A proline in a short loop between two helices is the landmark of this site on a DUF465 domain-containing protein from Pseudomonadota. Aspartates and a serine surround it, and the neighboring helices present both charged and aliphatic side chains.

Target sequence: MTEAQYVEQDLGAKIERLRSEHRALDEELKNIVEDPSIDDLQLQRLKKRKLFLKDSIGHLESRLVPDITA

Starting antibody Fv, heavy and light variable domains: VH: QVQLVQSGGEVKKPGASVKVSCKASGYSPTGGAMSWVRQAPGQGLEWMGWIKASRGKTKYAQKVQGRVSMTIDTHTSTANMELRSLRSDDTAVYYCAKWFYEEPSFFTLIQKVVWGQGTTVTVSS VL: DVVMTQSPLSLPVTLGQPASISCRSSQSLLDSNGNNQLSWFQQRPGQSPRRLIYKVSNRASGVPDRFSGSGSGTDFTLKISRVEAEDVGVYYCMQTLEYPWTFGGGTKVEIK

Here is the predicted structure of the unmutated complex.
Amino acid sequence: MTEAQYVEQDLGAKIERLRSEHRALDEELKNIVEDPSIDDLQLQRLKKRKLFLKDSIGHLESRLVPDITA
Amino acid sequence: QVQLVQSGGEVKKPGASVKVSCKASGYSPTGGAMSWVRQAPGQGLEWMGWIKASRGKTKYAQKVQGRVSMTIDTHTSTANMELRSLRSDDTAVYYCAKWFYEEPSFFTLIQKVVWGQGTTVTVSS
Amino acid sequence: DVVMTQSPLSLPVTLGQPASISCRSSQSLLDSNGNNQLSWFQQRPGQSPRRLIYKVSNRASGVPDRFSGSGSGTDFTLKISRVEAEDVGVYYCMQTLEYPWTFGGGTKVEIK
């Protein structure tokens, strides 16, 4: 296996972990936004965490093979 | 380990008002909602409403709308529920119950509910 | 208002035997995100209620694994796999989908 193939496998694993975390957080946010027991700062922190995960996924995906057929 | 301690029991006459206090001690998140629930003797639980800690927004059960006021004093970590124009069928144990979220890890929110010990209010002529 | 109907009203159980409590709502408790907003509370004699189960089947912190919840829509069940002496008390289901939040009428669990 070449060094490029190891990096691609490692990036793919990291991306999938982040996607799983993003899906879990997204599901929590859907349920929690209207809940009177959440405070505004907790909600802001969760929304920032979700944005961070989305941006991290996008960054790592741009390093994965960008070969998209037209 | 949030603990809620309520004010002592009270005996009132019909037409009077009662104020039940609920003080949070130990670690307590700055937000969440304080809910109030009552239980008439030998009966089940009845939700009365909640007040949101961060902005004082309230929601009251229609049955008590117009007679109830809920407040939170953030300096003393004390919630108050006032019930006016008391009737004999307001005789009950009144509970405060705090609903809030803990964040035990980066990806996890767990909703918690902690109850006060209850305050007996007796309305008799 | 959403009416919550529990059965049975009284449930005598032999120590070590299973117990099952039913709760039925007058309308679906399923929210737009696919969660049923149904909790179970226990009130031991002379004590405040405590939450056992939230969102149908999730045990609250510190609740023994002999307590389990199931159901969806309008029909829900709380089960105690082996009743212990400390399980005596009144059990309430509660919905938090619609205001006012409403409780079932309670099920008194007692040891025969």
């Amino acid at each position: 296996m070449t060094e490029a193939q190891y990096v691609e496998q490692d990036l793919g694993a990291k991306i999938e972990r982040l996607r799983s975390e993003h899906r879990a957080l997204d599901e929590e946010l859907k349920n929690i936004v209207e809940d009177p027991s959440i405070d505004d700062l907790q909600l802001q922190r969760l929304k920032k965490r979700k944005l961070f995960l989305k941006d991290s996924i996008g960054h790592l995906e741009s390093r994965l093979v960008p070969d998209i057929t037209a | 380990q949030v603990q809620l301690v309520q004010s002592g029991g009270e005996v009132k006459k019909p037409g009077a008002s009662v104020k039940v206090s609920c003080k949070a001690s130990g670690y307590s998140p700055t937000g969440g909602a304080m809910s109030w629930v009552r239980q008439a003797p030998g009966q089940g639980l009845e939700w009365m409403g909640w007040i949101k800690a961060s902005r004082g927004k309230t929601k009251y059960a229609q049955k008590v709308q117009g007679r109830v006021s809920m407040t939170i004093d953030t300096h003393t970590s004390t919630a108050n529920m006032e019930l006016r124009s008391l009737r004999s069928d307001d005789t009950a144990v009144y509970y405060c119950a705090k609903w809030f979220y803990e964040e035990p890890s980066f990806f996890t929110l767990i909703q918690k509910v902690v109850w006060g010990q209850g305050t007996t209010v007796t309305v008799s002529s | 208002d959403v009416v919550m109907t529990q059965s049975p009203l009284s449930l005598p159980v032999t120590l070590g035997q299973p117990a099952s409590i039913s709760c039925r709502s007058s309308q679906s408790l399923l929210d737009s995100n696919g969660n049923n907003q149904l909790s179970w509370f226990q009130q031991r004699p002379g004590q405040s209620p405590r939450r056992l189960i939230y969102k149908v089947s999730n045990r609250a912190s510190g609740v023994p694994d002999r307590f389990s919840g199931s159901g969806s829509g309008t029909d829900f069940t709380l089960k105690i796999s082996r009743v212990e002496a400390e399980d005596v008390g009144v059990y309430y289901c509660m919905q938090t989908l619609e205001y006012p939040w409403t409780f079932g009428g309670g099920t008194k669990v007692e040891i025969k």

All structures and effects below came from a structural model and, however plausible, remain unverified predictions. Residues are numbered sequentially along each chain, not by an antibody convention. Each mutant was compared with the parent, the best design up to that point.

At the start, heavy A33, heavy W50 and light W101 enclosed the proline, target P36. The heavy CDR3 reached across the target's loop and helices, while the light CDR1 met target K30 and N31.

## Mutant 1

With heavy Q111E and light N33Y, predicted affinity decreased. Heavy Q111 had hydrogen-bonded to target D35 and S37, and light N33 to target N31 and the backbone of K30. The mutant could not be placed reliably. A glutamate facing D35 would invite repulsion, and tyrosine might be too long for the asparagine's bonds, so either could have been responsible.

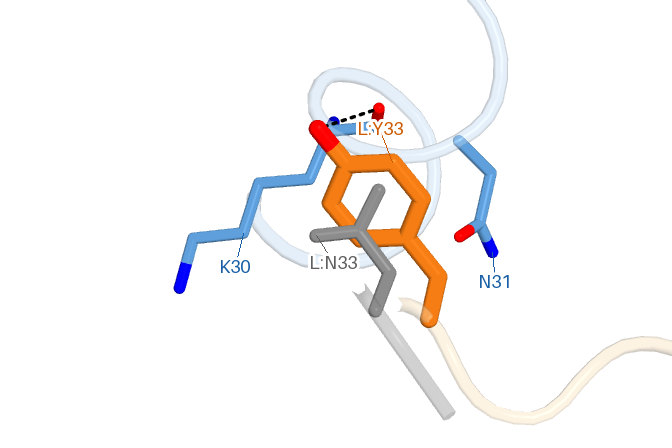
Light N33Y beside target K30 and N31, with the old side chain in gray, the new one in orange and target residues in blue. These views use one predicted model apiece and draw its polar contacts as dashes; the text goes by what most predictions agree on, which may be fewer bonds.

## Mutant 2

Heavy A33I with heavy W99L ranked higher and became the parent. The alanine had rested against target P36, whereas isoleucine covered both P36 and S37. Heavy position 99 only grazed target S37 before and after. Fuller packing around the loop was a plausible source of the gain, though the substitutions were not tested apart.

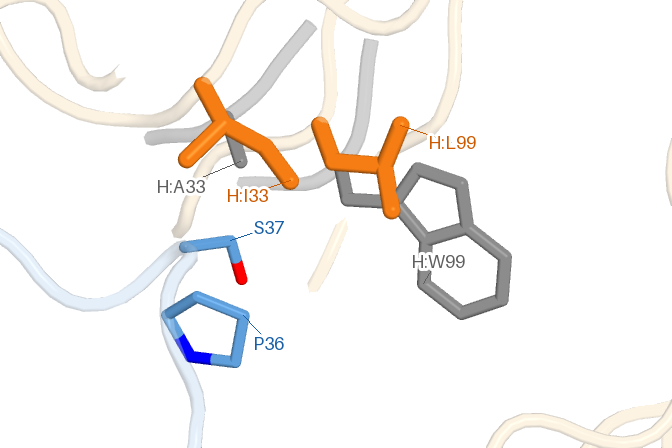
Heavy A33I and W99L near target P36 and S37.

## Mutant 3

Predicted affinity fell sharply for heavy R55H, heavy E103V and light Y99G, and no dependable pose emerged. Heavy R55 had formed a salt bridge with target D40. Heavy E103 had paired with target R45 and R49 and hydrogen-bonded to Q42, while light Y99 had only brushed target P36. Neither valine nor a mostly neutral histidine could be expected to replace those charge pairs, but the damage could not be apportioned.

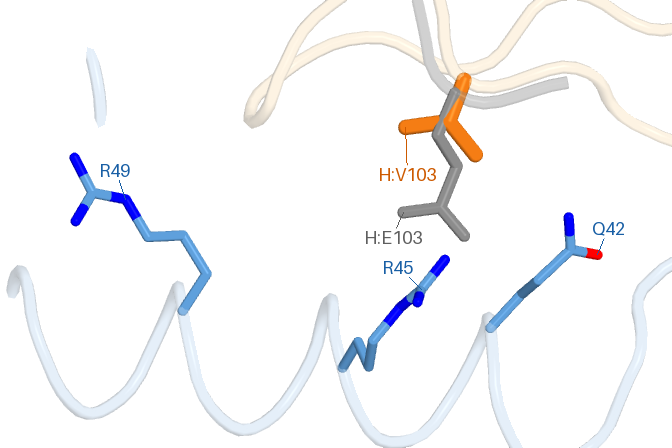
Heavy E103V with target Q42, R45 and R49.

## Mutant 4

The pair heavy G31S and heavy P104V was computed to be favorable and was carried forward. Heavy position 31 stayed at the fringe of target D39, and heavy 104 had no persistent contact in either form.

The changes appeared nearby. The backbone of heavy G32 gained a hydrogen bond to target D39, although heavy E103 lost its bond to target Q42 and light D31 approached the like-charged target E34. Replacing a glycine and a proline may have resettled the loops, but the contacts gave no clear explanation.

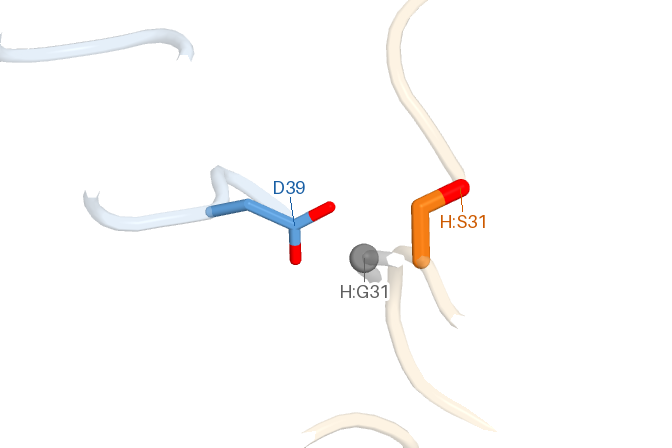
Heavy G31S next to target D39.

## Mutant 5

Heavy G32R, heavy F100I and light K55L together ranked far lower, leaving the binding mode unresolved. Heavy G32 had bonded to target D39 through its backbone, while heavy F100 and light K55 had only skimmed target S37 and N31, respectively. Arginine might seem a natural partner for D39, but a site holding glycine may have lacked room for it.

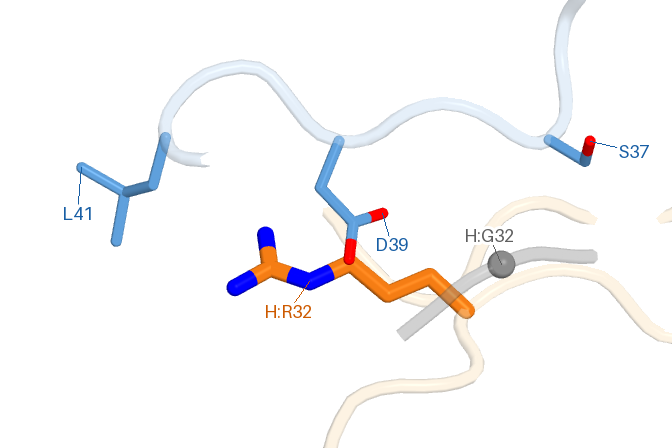
Heavy G32R laid onto the parent's pose, with target S37, D39 and L41.

## Mutant 6

Combining heavy G32D, heavy L109I and light N35R caused a large decrease in predicted affinity. In the parent, heavy L109 had packed against target L46 and made a backbone hydrogen bond to E28, and light N35 had bonded to target N31. No trustworthy pose showed what replaced these contacts. Possible costs included an acid near target D39, a differently branched side chain against L46 and a bulky arginine at N31.

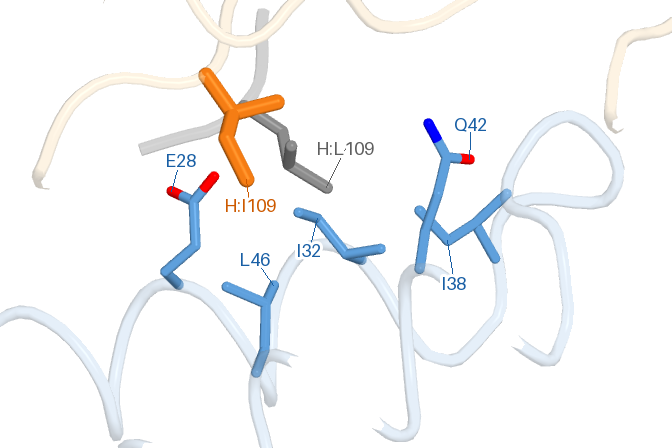
Heavy L109I superimposed on the parent's pose, with target E28, I32, I38, Q42 and L46.

## Mutant 7

Heavy W50Y and heavy Y101F left predicted affinity about level, so the parent was kept. Tyrosine at heavy 50 still lay against target P36. Phenylalanine at heavy 101 retained the packing on target I32, D35, S37 and I38 and the backbone bond to Q42, but lacked the hydroxyl that had bonded to D35.

The ring therefore seemed more important than the hydroxyl. However, light D31 also moved away from target E34, which could have masked a small loss.

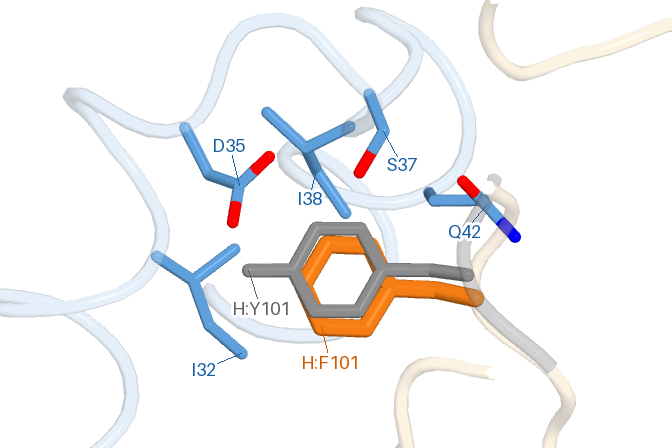
Heavy Y101F among target I32, D35, S37, I38 and Q42.

## Mutant 8

For heavy L99W, heavy F100Y and light Q37L, the ranking hardly moved, and none was adopted. Both heavy positions remained marginal to target S37, light 37 stayed out of regular contact, and light D31 again drew away from target E34. Restoring the tryptophan at no evident cost hinted that A33I had mattered more in mutant 2.

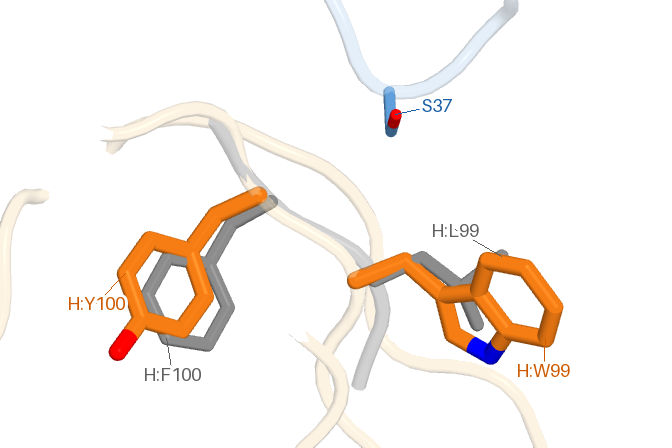
Heavy L99W and F100Y near target S37.

## Mutant 9

Heavy K52P with heavy F100T was computed to be strongly unfavorable, and its placement was uncertain. Heavy K52 had donated hydrogen bonds to the backbone of target P36 and I38. Proline has no such donor and could also have distorted the heavy CDR2. Heavy F100 had scarcely reached target S37, but threonine might have removed support within the antibody.

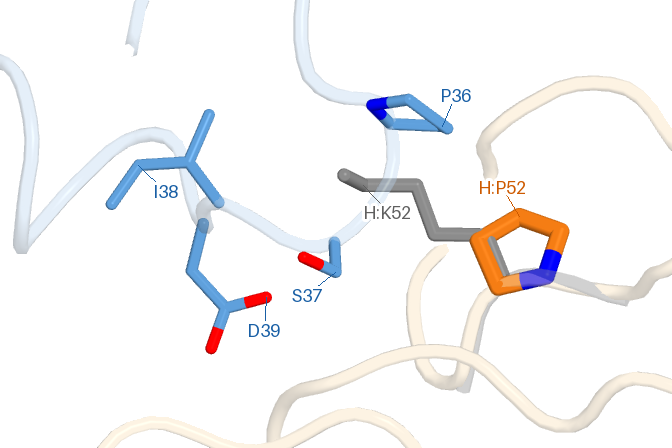
Heavy K52P overlaid on the parent's pose, with target P36, S37, I38 and D39.

## Mutant 10

Predicted affinity fell with heavy I33V and light Y99F. Valine still touched target P36 and S37, and light 99 remained at the edge of P36. Farther off, heavy F107 lost its packing on target L53. The shorter valine may have filled the space beside the loop less well, although the list of its partners was unchanged.

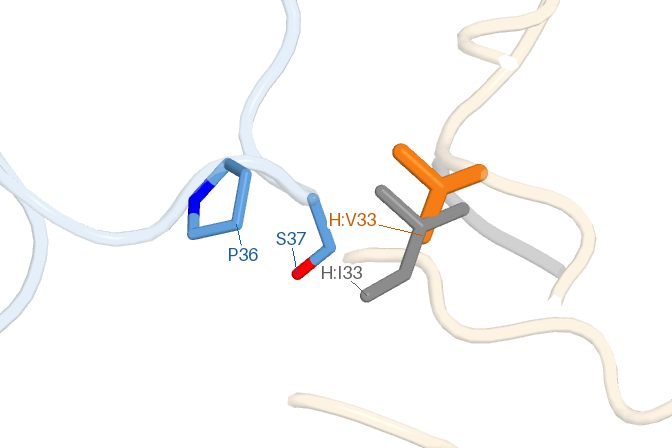
Heavy I33V against target P36 and S37.

## Mutant 11

On introducing heavy A53L, E103Y and F106P, predicted affinity rose, and this mutant became the parent. Heavy 103 exchanged a salt bridge with target R45 for packing against Q42 and R45. Heavy 106 gave up packing on target R49 and gained a backbone hydrogen bond to R45. Heavy 53 made no lasting contact either way.

Around them, heavy F107 left target L53 and gained R45 and L46, while heavy L109 added target Q42. Arginine and glutamine offer flat groups and methylenes that suit aromatic packing, and proline may have steadied the loop in this arrangement. The credit belonged to the set as a whole.

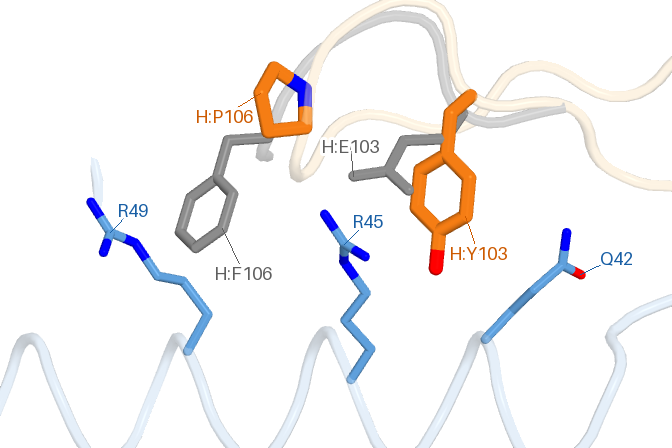
Heavy E103Y and F106P with target Q42, R45 and R49.

## Mutant 12

Heavy F100M and light Y99F made no appreciable difference to predicted affinity, and the parent stayed. Methionine grazed target S37 as phenylalanine had, and light 99 lost its faint touch on target P36. Tolerance of Y99F here pointed toward I33V as the cost in mutant 10, though the backgrounds differed.

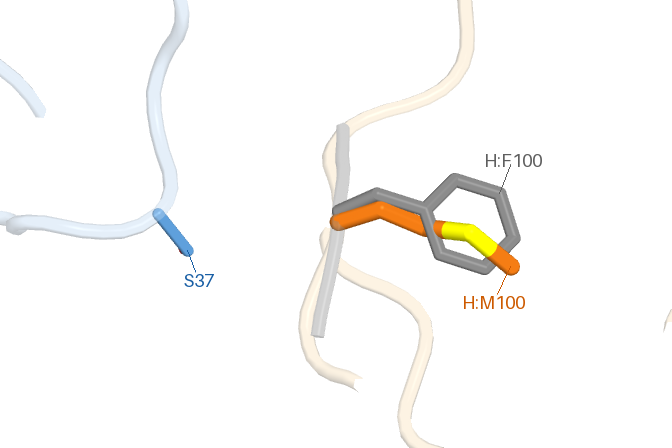
Heavy F100M near target S37.

## Mutant 13

A steep fall in predicted affinity followed heavy L99F, heavy Y101I and light N35H, with no convincing pose. Heavy Y101 had spanned target I32, D35, S37 and I38. Since phenylalanine had been tolerated there, losing the ring was a reasonable suspect. Histidine could also have upset the bond from light N35 to target N31, whereas heavy L99 had been peripheral to target S37.

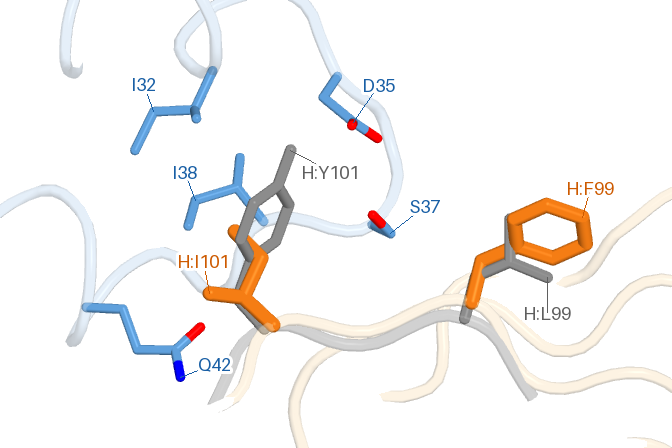
Heavy Y101I and L99F placed on the parent's pose, with target I32, D35, S37, I38 and Q42.

## Mutant 14

The mutant carrying heavy L99Q and heavy P106Y ranked lower. Tyrosine kept the backbone bond to target R45 and even added packing against it, while glutamine, like leucine, only skirted target S37. These contacts did not account for the decline. The loop may have missed proline's rigidity, or heavy 99 may have preferred a nonpolar residue.

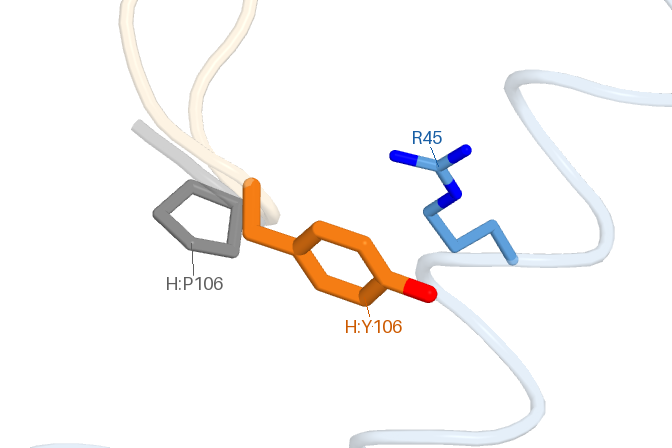
Heavy P106Y beside target R45.

## Mutant 15

Heavy G32N plus light N35V was computed to be unfavorable. Heavy G32 by now had only slight contact with target S37, and asparagine added nothing. Valine at light 35 touched target N31 but could not reproduce the asparagine's hydrogen bond. That lost bond, or strain from replacing the glycine, could have explained the result.

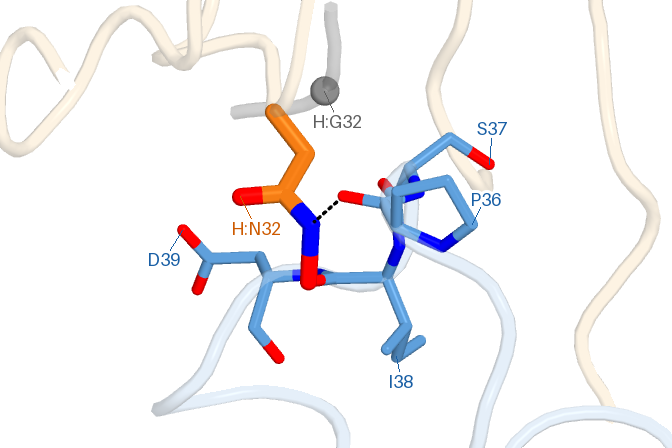
Heavy G32N alongside target P36, S37, I38 and D39.

## Mutant 16

Predicted affinity decreased greatly with heavy F107N, T108V and L109N. Heavy F107 had covered target R45, L46 and R49, but asparagine instead contacted and hydrogen-bonded to target E21. Heavy N109 kept the backbone bond to target E28 but lost the packing on Q42 and L46. Heavy 108 remained marginal to E28.

Heavy Y103 also lost target Q42, and heavy P106 its bond to target R45. A new polar contact apparently could not make up for uncovering the helix's nonpolar surface.

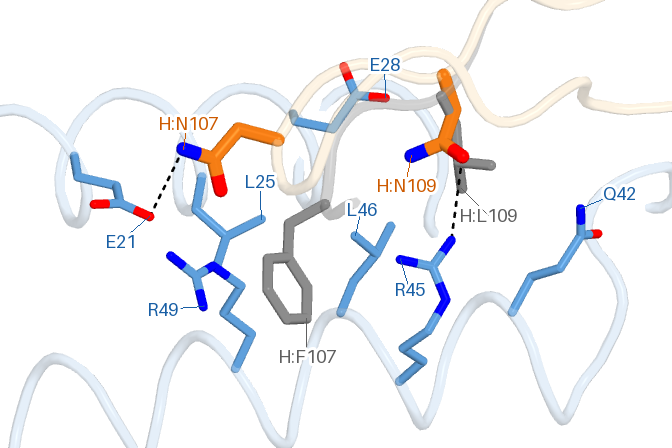
Heavy F107N and L109N with target E21, L25, E28, Q42, R45, L46 and R49.

## The resulting design

Mutant 11 was the best overall and ranked far higher than the start, with moderate confidence in its predicted interface. It carried heavy G31S, A33I, A53L, W99L, E103Y, P104V and F106P, with the light chain unchanged.

Final sequence: VH: QVQLVQSGGEVKKPGASVKVSCKASGYSPTSGIMSWVRQAPGQGLEWMGWIKLSRGKTKYAQKVQGRVSMTIDTHTSTANMELRSLRSDDTAVYYCAKLFYEYVSPFTLIQKVVWGQGTTVTVSS VL: DVVMTQSPLSLPVTLGQPASISCRSSQSLLDSNGNNQLSWFQQRPGQSPRRLIYKVSNRASGVPDRFSGSGSGTDFTLKISRVEAEDVGVYYCMQTLEYPWTFGGGTKVEIK

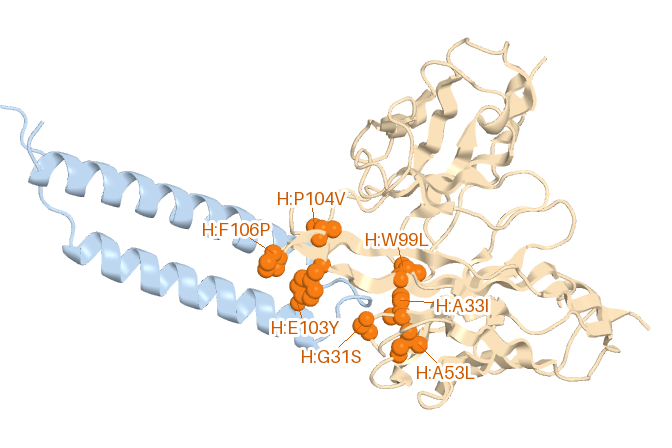
The whole final complex, with the target in pale blue, the antibody in pale orange and side chains that differ from the start as orange spheres.

## What the predictions favored

At target P36 and S37, the predictions favored close nonpolar packing, from isoleucine at heavy 33 and aromatic rings at heavy 50 and light 101. Heavy 101 appeared to need a ring across target I32 to I38, with its hydroxyl optional. Along target Q42, R45, L46 and R49, the preferred combination was heavy Y103, P106, F107 and L109.

Polar partners completed the interface: heavy K52 for the target loop's backbone, heavy R55 for target D40, heavy Q111 for target D35 and S37, and light N33, N35 and K55 around target K30 and N31.

Because substitutions came in groups, the cautions remained inferences. The predictions argued against replacing heavy G32 or those polar partners, bringing acids toward the target's acidic loop, putting short β-branched residues at heavy 100, and above all trading the hydrophobic side chains at heavy 107 and 109 for small polar ones.